# A Nanobody Against SsrA-Binding Protein

The target is SsrA-binding protein, modeled with this sequence: MSKKNSKNKAGSNTIALNRSARHEYFIEEKIEAGLSLQGWEVKSLRAGKANISEAYVIFRDGEAYLFGSSFLPLQAASSHVVCDPTRTRKLLLSRRELDKLESLIARQGYTVVPLALYWKQCWVKVEIGLVKGKKEHDKREDTKAREWDREKARIMKNKHRG

The starting nanobody, numbered sequentially like the target and not by an antibody scheme, was: QVQLQESGGGLVQPGGSLRLSCAASGRTSGIVSVSWFRQAPGKEREFVAVAFRRSGKTFYADSVQGRFTVSRDDAKNTVYLQMNSLKPEDTAVYYCAILRLDGSYPGPTYWGQGTQVTVSS

All structures and effects described here were computed, and none was confirmed by experiment.

## CDR2 and nearby loop positions

Trial 1 changed the binder's Arg54 to Lys in CDR2 and Leu99 to Val in CDR3. Predicted binding fell far behind that of the baseline, the best design so far. Arg54 had formed a salt bridge with target Glu24, and Leu99 had rested against target Phe67. Both mutations kept the chemical class but shortened the reach. The variant could not be placed reliably on the target, and neither mutation could be singled out.

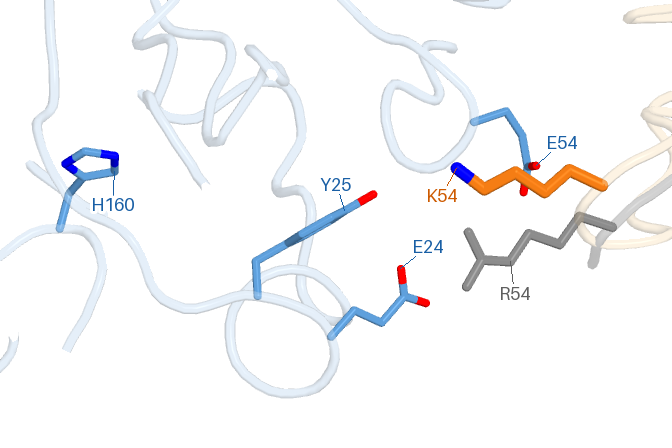
Binder Arg54 to Lys near target Glu24 and Glu54, with the old side chain gray, the new one orange and target residues blue. Only one of the repeated predictions is pictured each time, with dashes for its possible hydrogen bonds; the text counts only contacts that most of the models share.

Trial 2 combined Arg54 to Asn with Phe59 to Leu, both in CDR2, and probably gave a worse binder. Asparagine lacks the charge for a salt bridge with target Glu24, while leucine removed a ring that had lain against target Asn51 and Leu72. The binding position was uncertain, leaving the share of each mutation unknown.

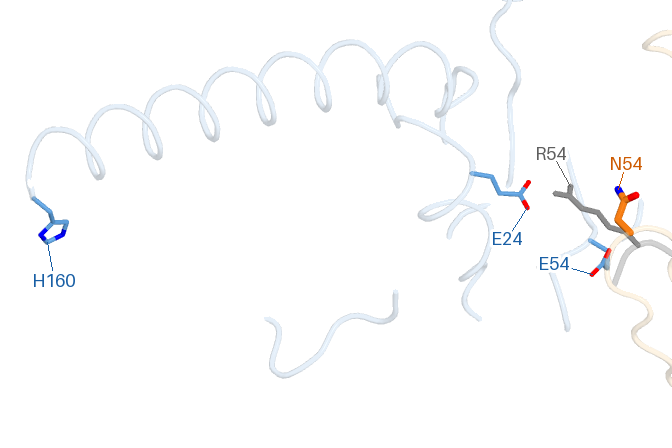
Binder Arg54 to Asn, with target Glu24, Glu54 and His160.

Trial 3 paired Arg54 to Asn with Gly56 to Tyr in CDR2. The modeling suggested that this pair greatly loosened binding. Besides removing the charge that had engaged target Glu24, it put a large ring where the binder's glycine had made no consistent contact. No dependable complex emerged to show which mattered more.

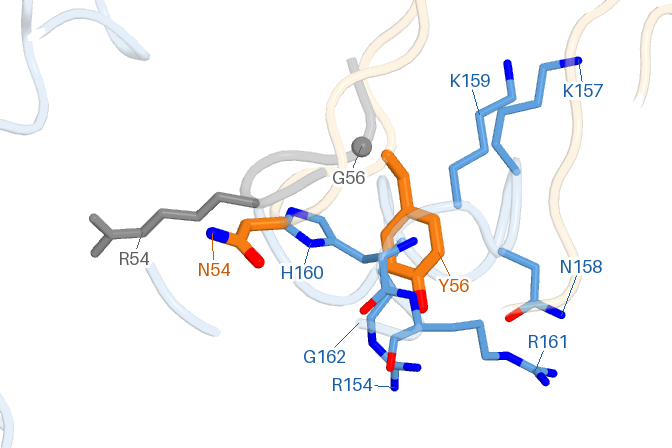
Binder Arg54 to Asn and Gly56 to Tyr, overlaid on the earlier pose, with target Arg154 and Lys157 through Gly162.

Trial 4 changed Val32 to Ala in CDR1. According to the prediction, the binder became much worse at holding the target. The valine had only grazed target Phe67, too little to explain so large a loss. It may also have supported the loop's shape, but the variant's placement was too uncertain to tell.

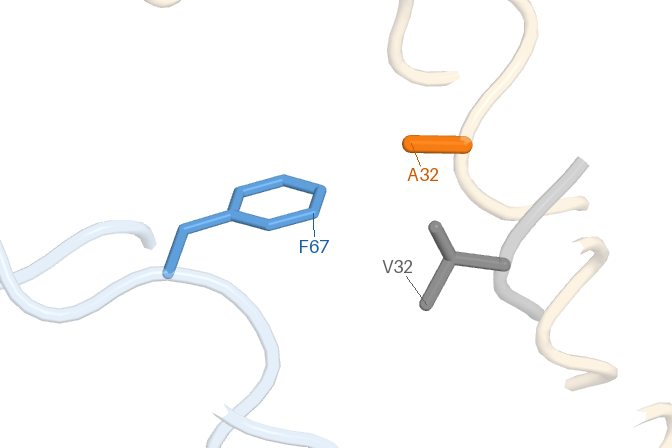
Binder Val32 to Ala, with target Phe67.

Trial 5 introduced Gly56 to Asp, and the binder's hold was expected to loosen. The glycine had no lasting partner on the target, and the variant found no reliable binding position, so contacts did not explain the result.

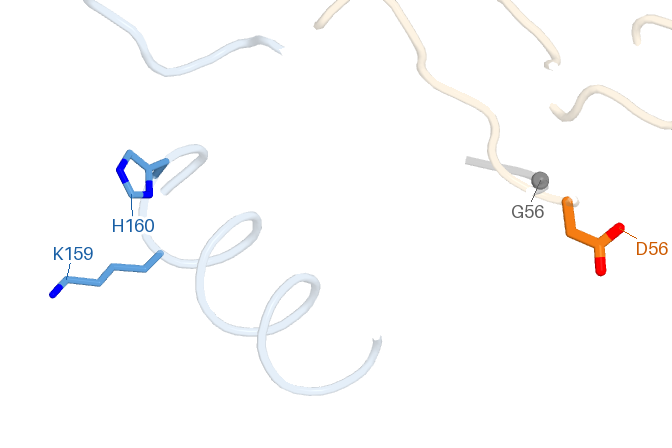
Binder Gly56 to Asp, with target Lys159 and His160.

Trial 6, Phe59 to Ile, amounted to a neutral change in predicted binding and was not kept. Isoleucine met target Asn51 and Leu72 as phenylalanine had, while the binder shifted and its Leu101 reached target Ile58. This patch apparently accepted nonpolar bulk without requiring an aromatic ring.

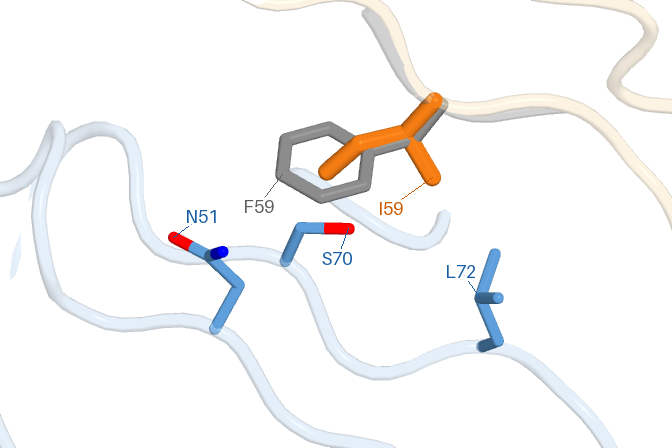
Binder Phe59 to Ile, with the old binder overlaid on the new pose, beside target Asn51, Ser70 and Leu72.

Trial 7 changed Gly56 to Val, and predicted binding trailed the baseline by a wide margin. Again, there had been no regular contact to lose, and the variant's placement was uncertain. With tyrosine, aspartate and valine all appearing in weaker designs, CDR2 may have needed glycine's small size or its access to unusual backbone angles.

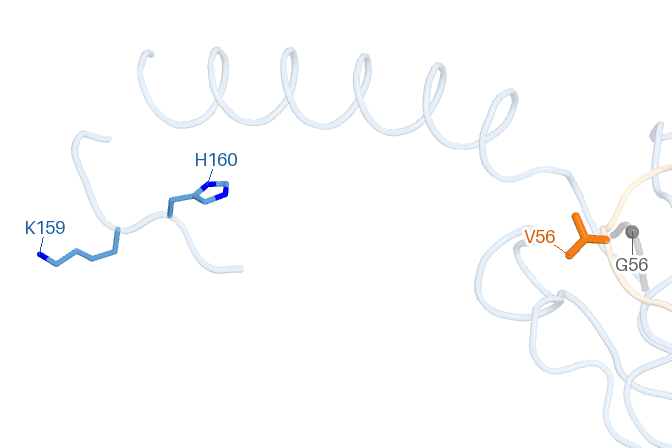
Binder Gly56 to Val, with target Lys159 and His160.

Trial 8 combined Ser33 to Gln in CDR1 with Arg53 to Leu in CDR2, probably making a much worse binder. Ser33 had just brushed target Thr86, and Arg53 had no consistent partner. One mutation added length and the other removed a charge, but without a trustworthy complex the cause remained open.

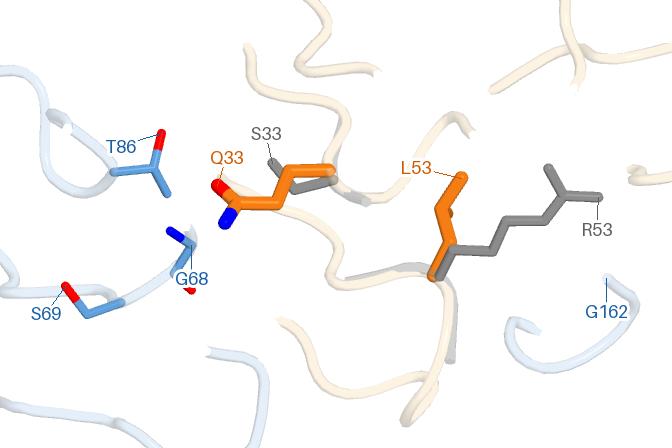
Binder Ser33 to Gln and Arg53 to Leu, overlaid on the earlier pose, with target Gly68, Ser69, Thr86 and Gly162.

Trial 9 tested Arg54 to Thr alone, and the modeling indicated far looser binding. The variant could not be positioned with confidence. A short, neutral threonine cannot reproduce the salt bridge with target Glu24, which suggested that arginine's charge, reach or both mattered.

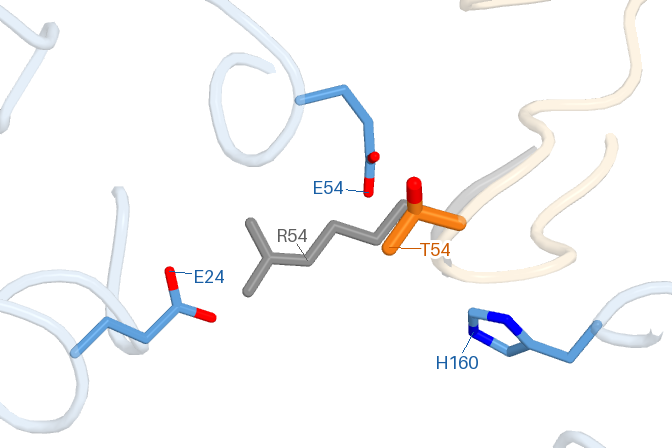
Binder Arg54 to Thr, overlaid on the earlier pose, with target Glu24, Glu54 and His160.

## CDR3 and the acidic edges of the site

Trial 10 changed Gly107 to Thr in CDR3. The prediction was a binder better at holding the target, and it became the baseline. Where glycine had made no steady contact, threonine hydrogen-bonded to target Thr88.

The binder also shifted. The backbone of its Gly103 formed a hydrogen bond with target Arg60, and its Tyr105 met target Tyr65. Less favorably, its Pro106 left target Ile58 and its Arg27 approached the like-charged target Arg154. The gain may therefore have reflected both the new hydroxyl group and the altered fit.

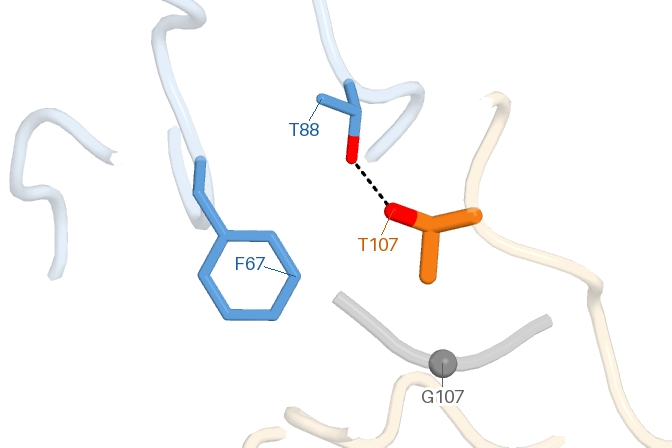
Binder Gly107 to Thr, with the old binder overlaid on the new pose, beside target Phe67 and Thr88.

Trial 11 introduced Ser29 to Phe in CDR1, and the hold on the target was expected to loosen sharply. Serine had hydrogen-bonded to target Glu151, which a phenylalanine side chain cannot do. A bulky nonpolar ring plausibly suited that charged neighbor poorly, although no reliable complex was obtained.

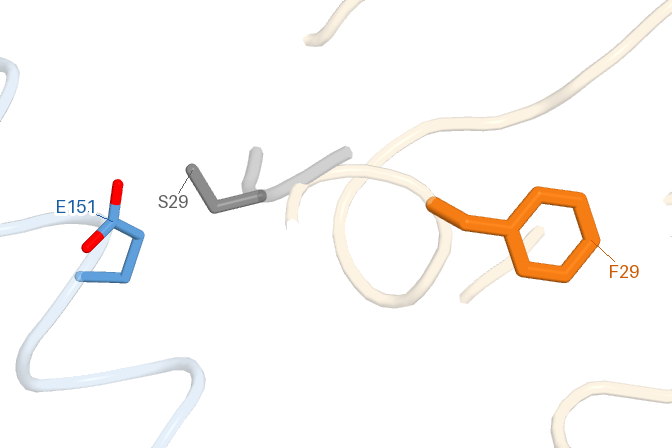
Binder Ser29 to Phe, overlaid on the earlier pose, with target Glu151.

Trial 12, Thr109 to Glu in CDR3, was a predicted setback. Threonine had lightly touched target Asp84, whereas glutamate placed a negative charge beside it, probably causing repulsion. The binder shifted, and its Arg27, Gly103 and Tyr105 lost the contacts acquired in trial 10.

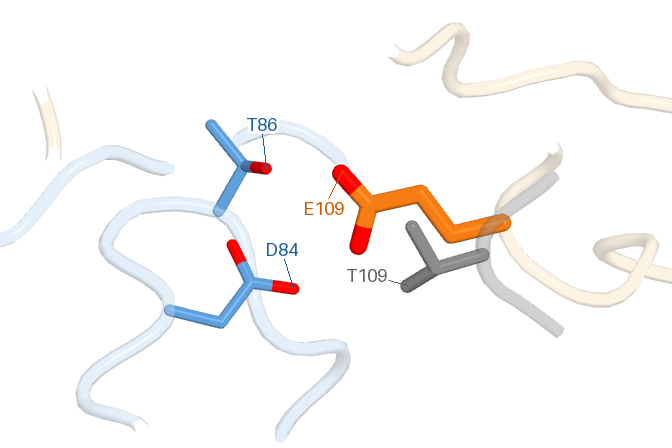
Binder Thr109 to Glu, with target Asp84 and Thr86.

Trial 13 changed Arg54 to Asp, and computed binding fell far short of the baseline. The variant had no dependable placement. Aspartate could have been repelled by target Glu24, but arginine made only marginal contact with it in this baseline. Since every replacement, even lysine in a double mutant, accompanied a loss, arginine may have contributed more than a salt bridge.

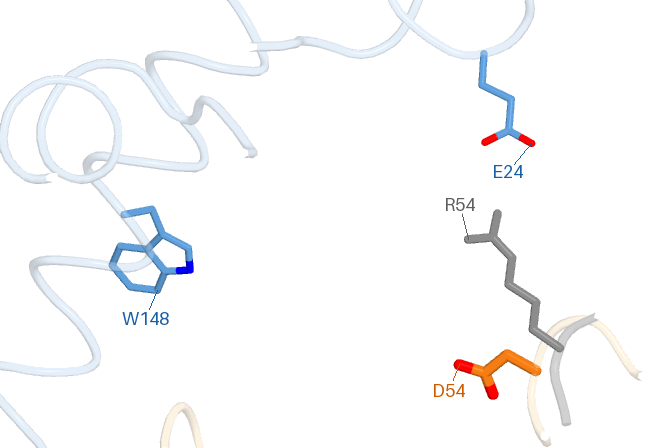
Binder Arg54 to Asp, with target Glu24 and Trp148.

## The surface around target Ser70 and Thr86

Trial 14 combined Ser35 to Lys in CDR1 with Phe52 to Tyr in CDR2. The result was probably a much better binder, and both mutations joined Thr107 in the baseline.

Ser35 had lacked a steady partner. The longer lysine formed a salt bridge with target Asp84, lay against target Pro85 and Thr86, and hydrogen-bonded to that threonine. Phe52 had touched target Glu54, Ser70 and Thr86. Tyrosine, with its added hydroxyl, rested against target Glu54 and Gly68 and hydrogen-bonded to the Gly68 backbone and to Ser70.

As the binder shifted, its Lys57 gained a hydrogen bond to target Ser53 and a salt bridge with target Glu54, and its Pro106 returned to target Ile58. The trial 10 contacts of binder Arg27, Gly103 and Tyr105 disappeared. Both new side chains seemed well matched to this polar surface, but neither was tested alone.

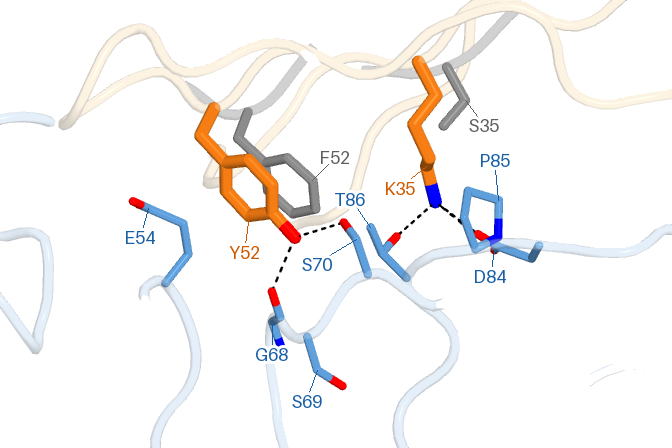
Binder Phe52 to Tyr and Ser35 to Lys, with target Glu54, Gly68 through Ser70 and Asp84 through Thr86.

Trial 15 paired Ser55 to His with Phe59 to Arg in CDR2. The modeled complex pointed to much looser binding, so the baseline stood. Histidine kept serine's hydrogen bond to target Glu54, pressed against that residue and also bonded to target Glu24. Arginine retained the contacts with target Asn51 and Leu72 and hydrogen-bonded to target Ser70.

The shifted binder gained further contacts, through Gly30 and Arg53 with target Glu151 and through Arg54 with target Ala145. However, binder Lys35 left target Pro85, while binder Tyr52 and Lys57 lost their hydrogen bonds to target Ser70 and Ser53, respectively. The new contacts apparently did not make up for the disturbed ones, although neither mutation alone could be blamed.

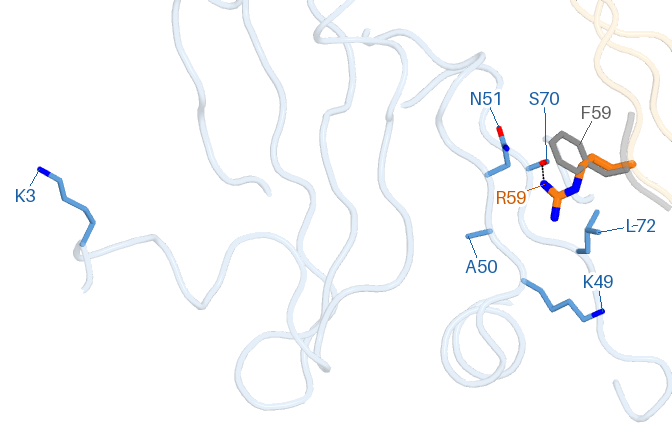
Binder Phe59 to Arg, with target Lys49, Asn51, Ser70 and Leu72.

## The resulting interface

The best design came from trial 14 and carried Ser35 to Lys, Phe52 to Tyr and Gly107 to Thr. Its interface was modeled with confidence, and it was predicted to bind far better than the starting nanobody.

Its sequence was: QVQLQESGGGLVQPGGSLRLSCAASGRTSGIVSVKWFRQAPGKEREFVAVAYRRSGKTFYADSVQGRFTVSRDDAKNTVYLQMNSLKPEDTAVYYCAILRLDGSYPTPTYWGQGTQVTVSS

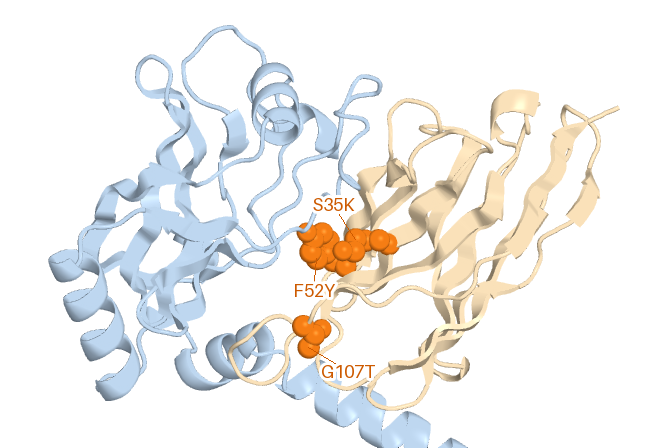
The whole final complex, with the target pale blue, the binder pale orange and side chains that differ from the start as orange spheres.

The predictions favored nonpolar cover for the target's hydrophobic patches. Binder Val32, Leu99, Leu101 and Pro106 gathered on target Phe67, while framework Phe37, Phe47 and Trp111 together covered target Leu72, Pro73, Val82 and Pro85. At binder position 59, phenylalanine and isoleucine served about equally.

Around these patches, the predictions favored complementary charges and hydrogen-bonding groups. Binder Lys35 and Thr109 engaged target Asp84, binder Ser55 and Lys57 engaged target Glu54, and binder Asp62 paired with target Lys49. Binder Tyr52 supplied a ring with a hydroxyl for target Gly68 and Ser70. Threonine was preferred to glycine at binder position 107, although its bond to target Thr88 was not among the final contacts.

The predictions argued against negative charge beside target Asp84, a bulky nonpolar group at binder position 29 and trimming binder Val32. They also favored leaving binder Arg54 and Gly56 alone, even though neither made a prominent contact in the final complex.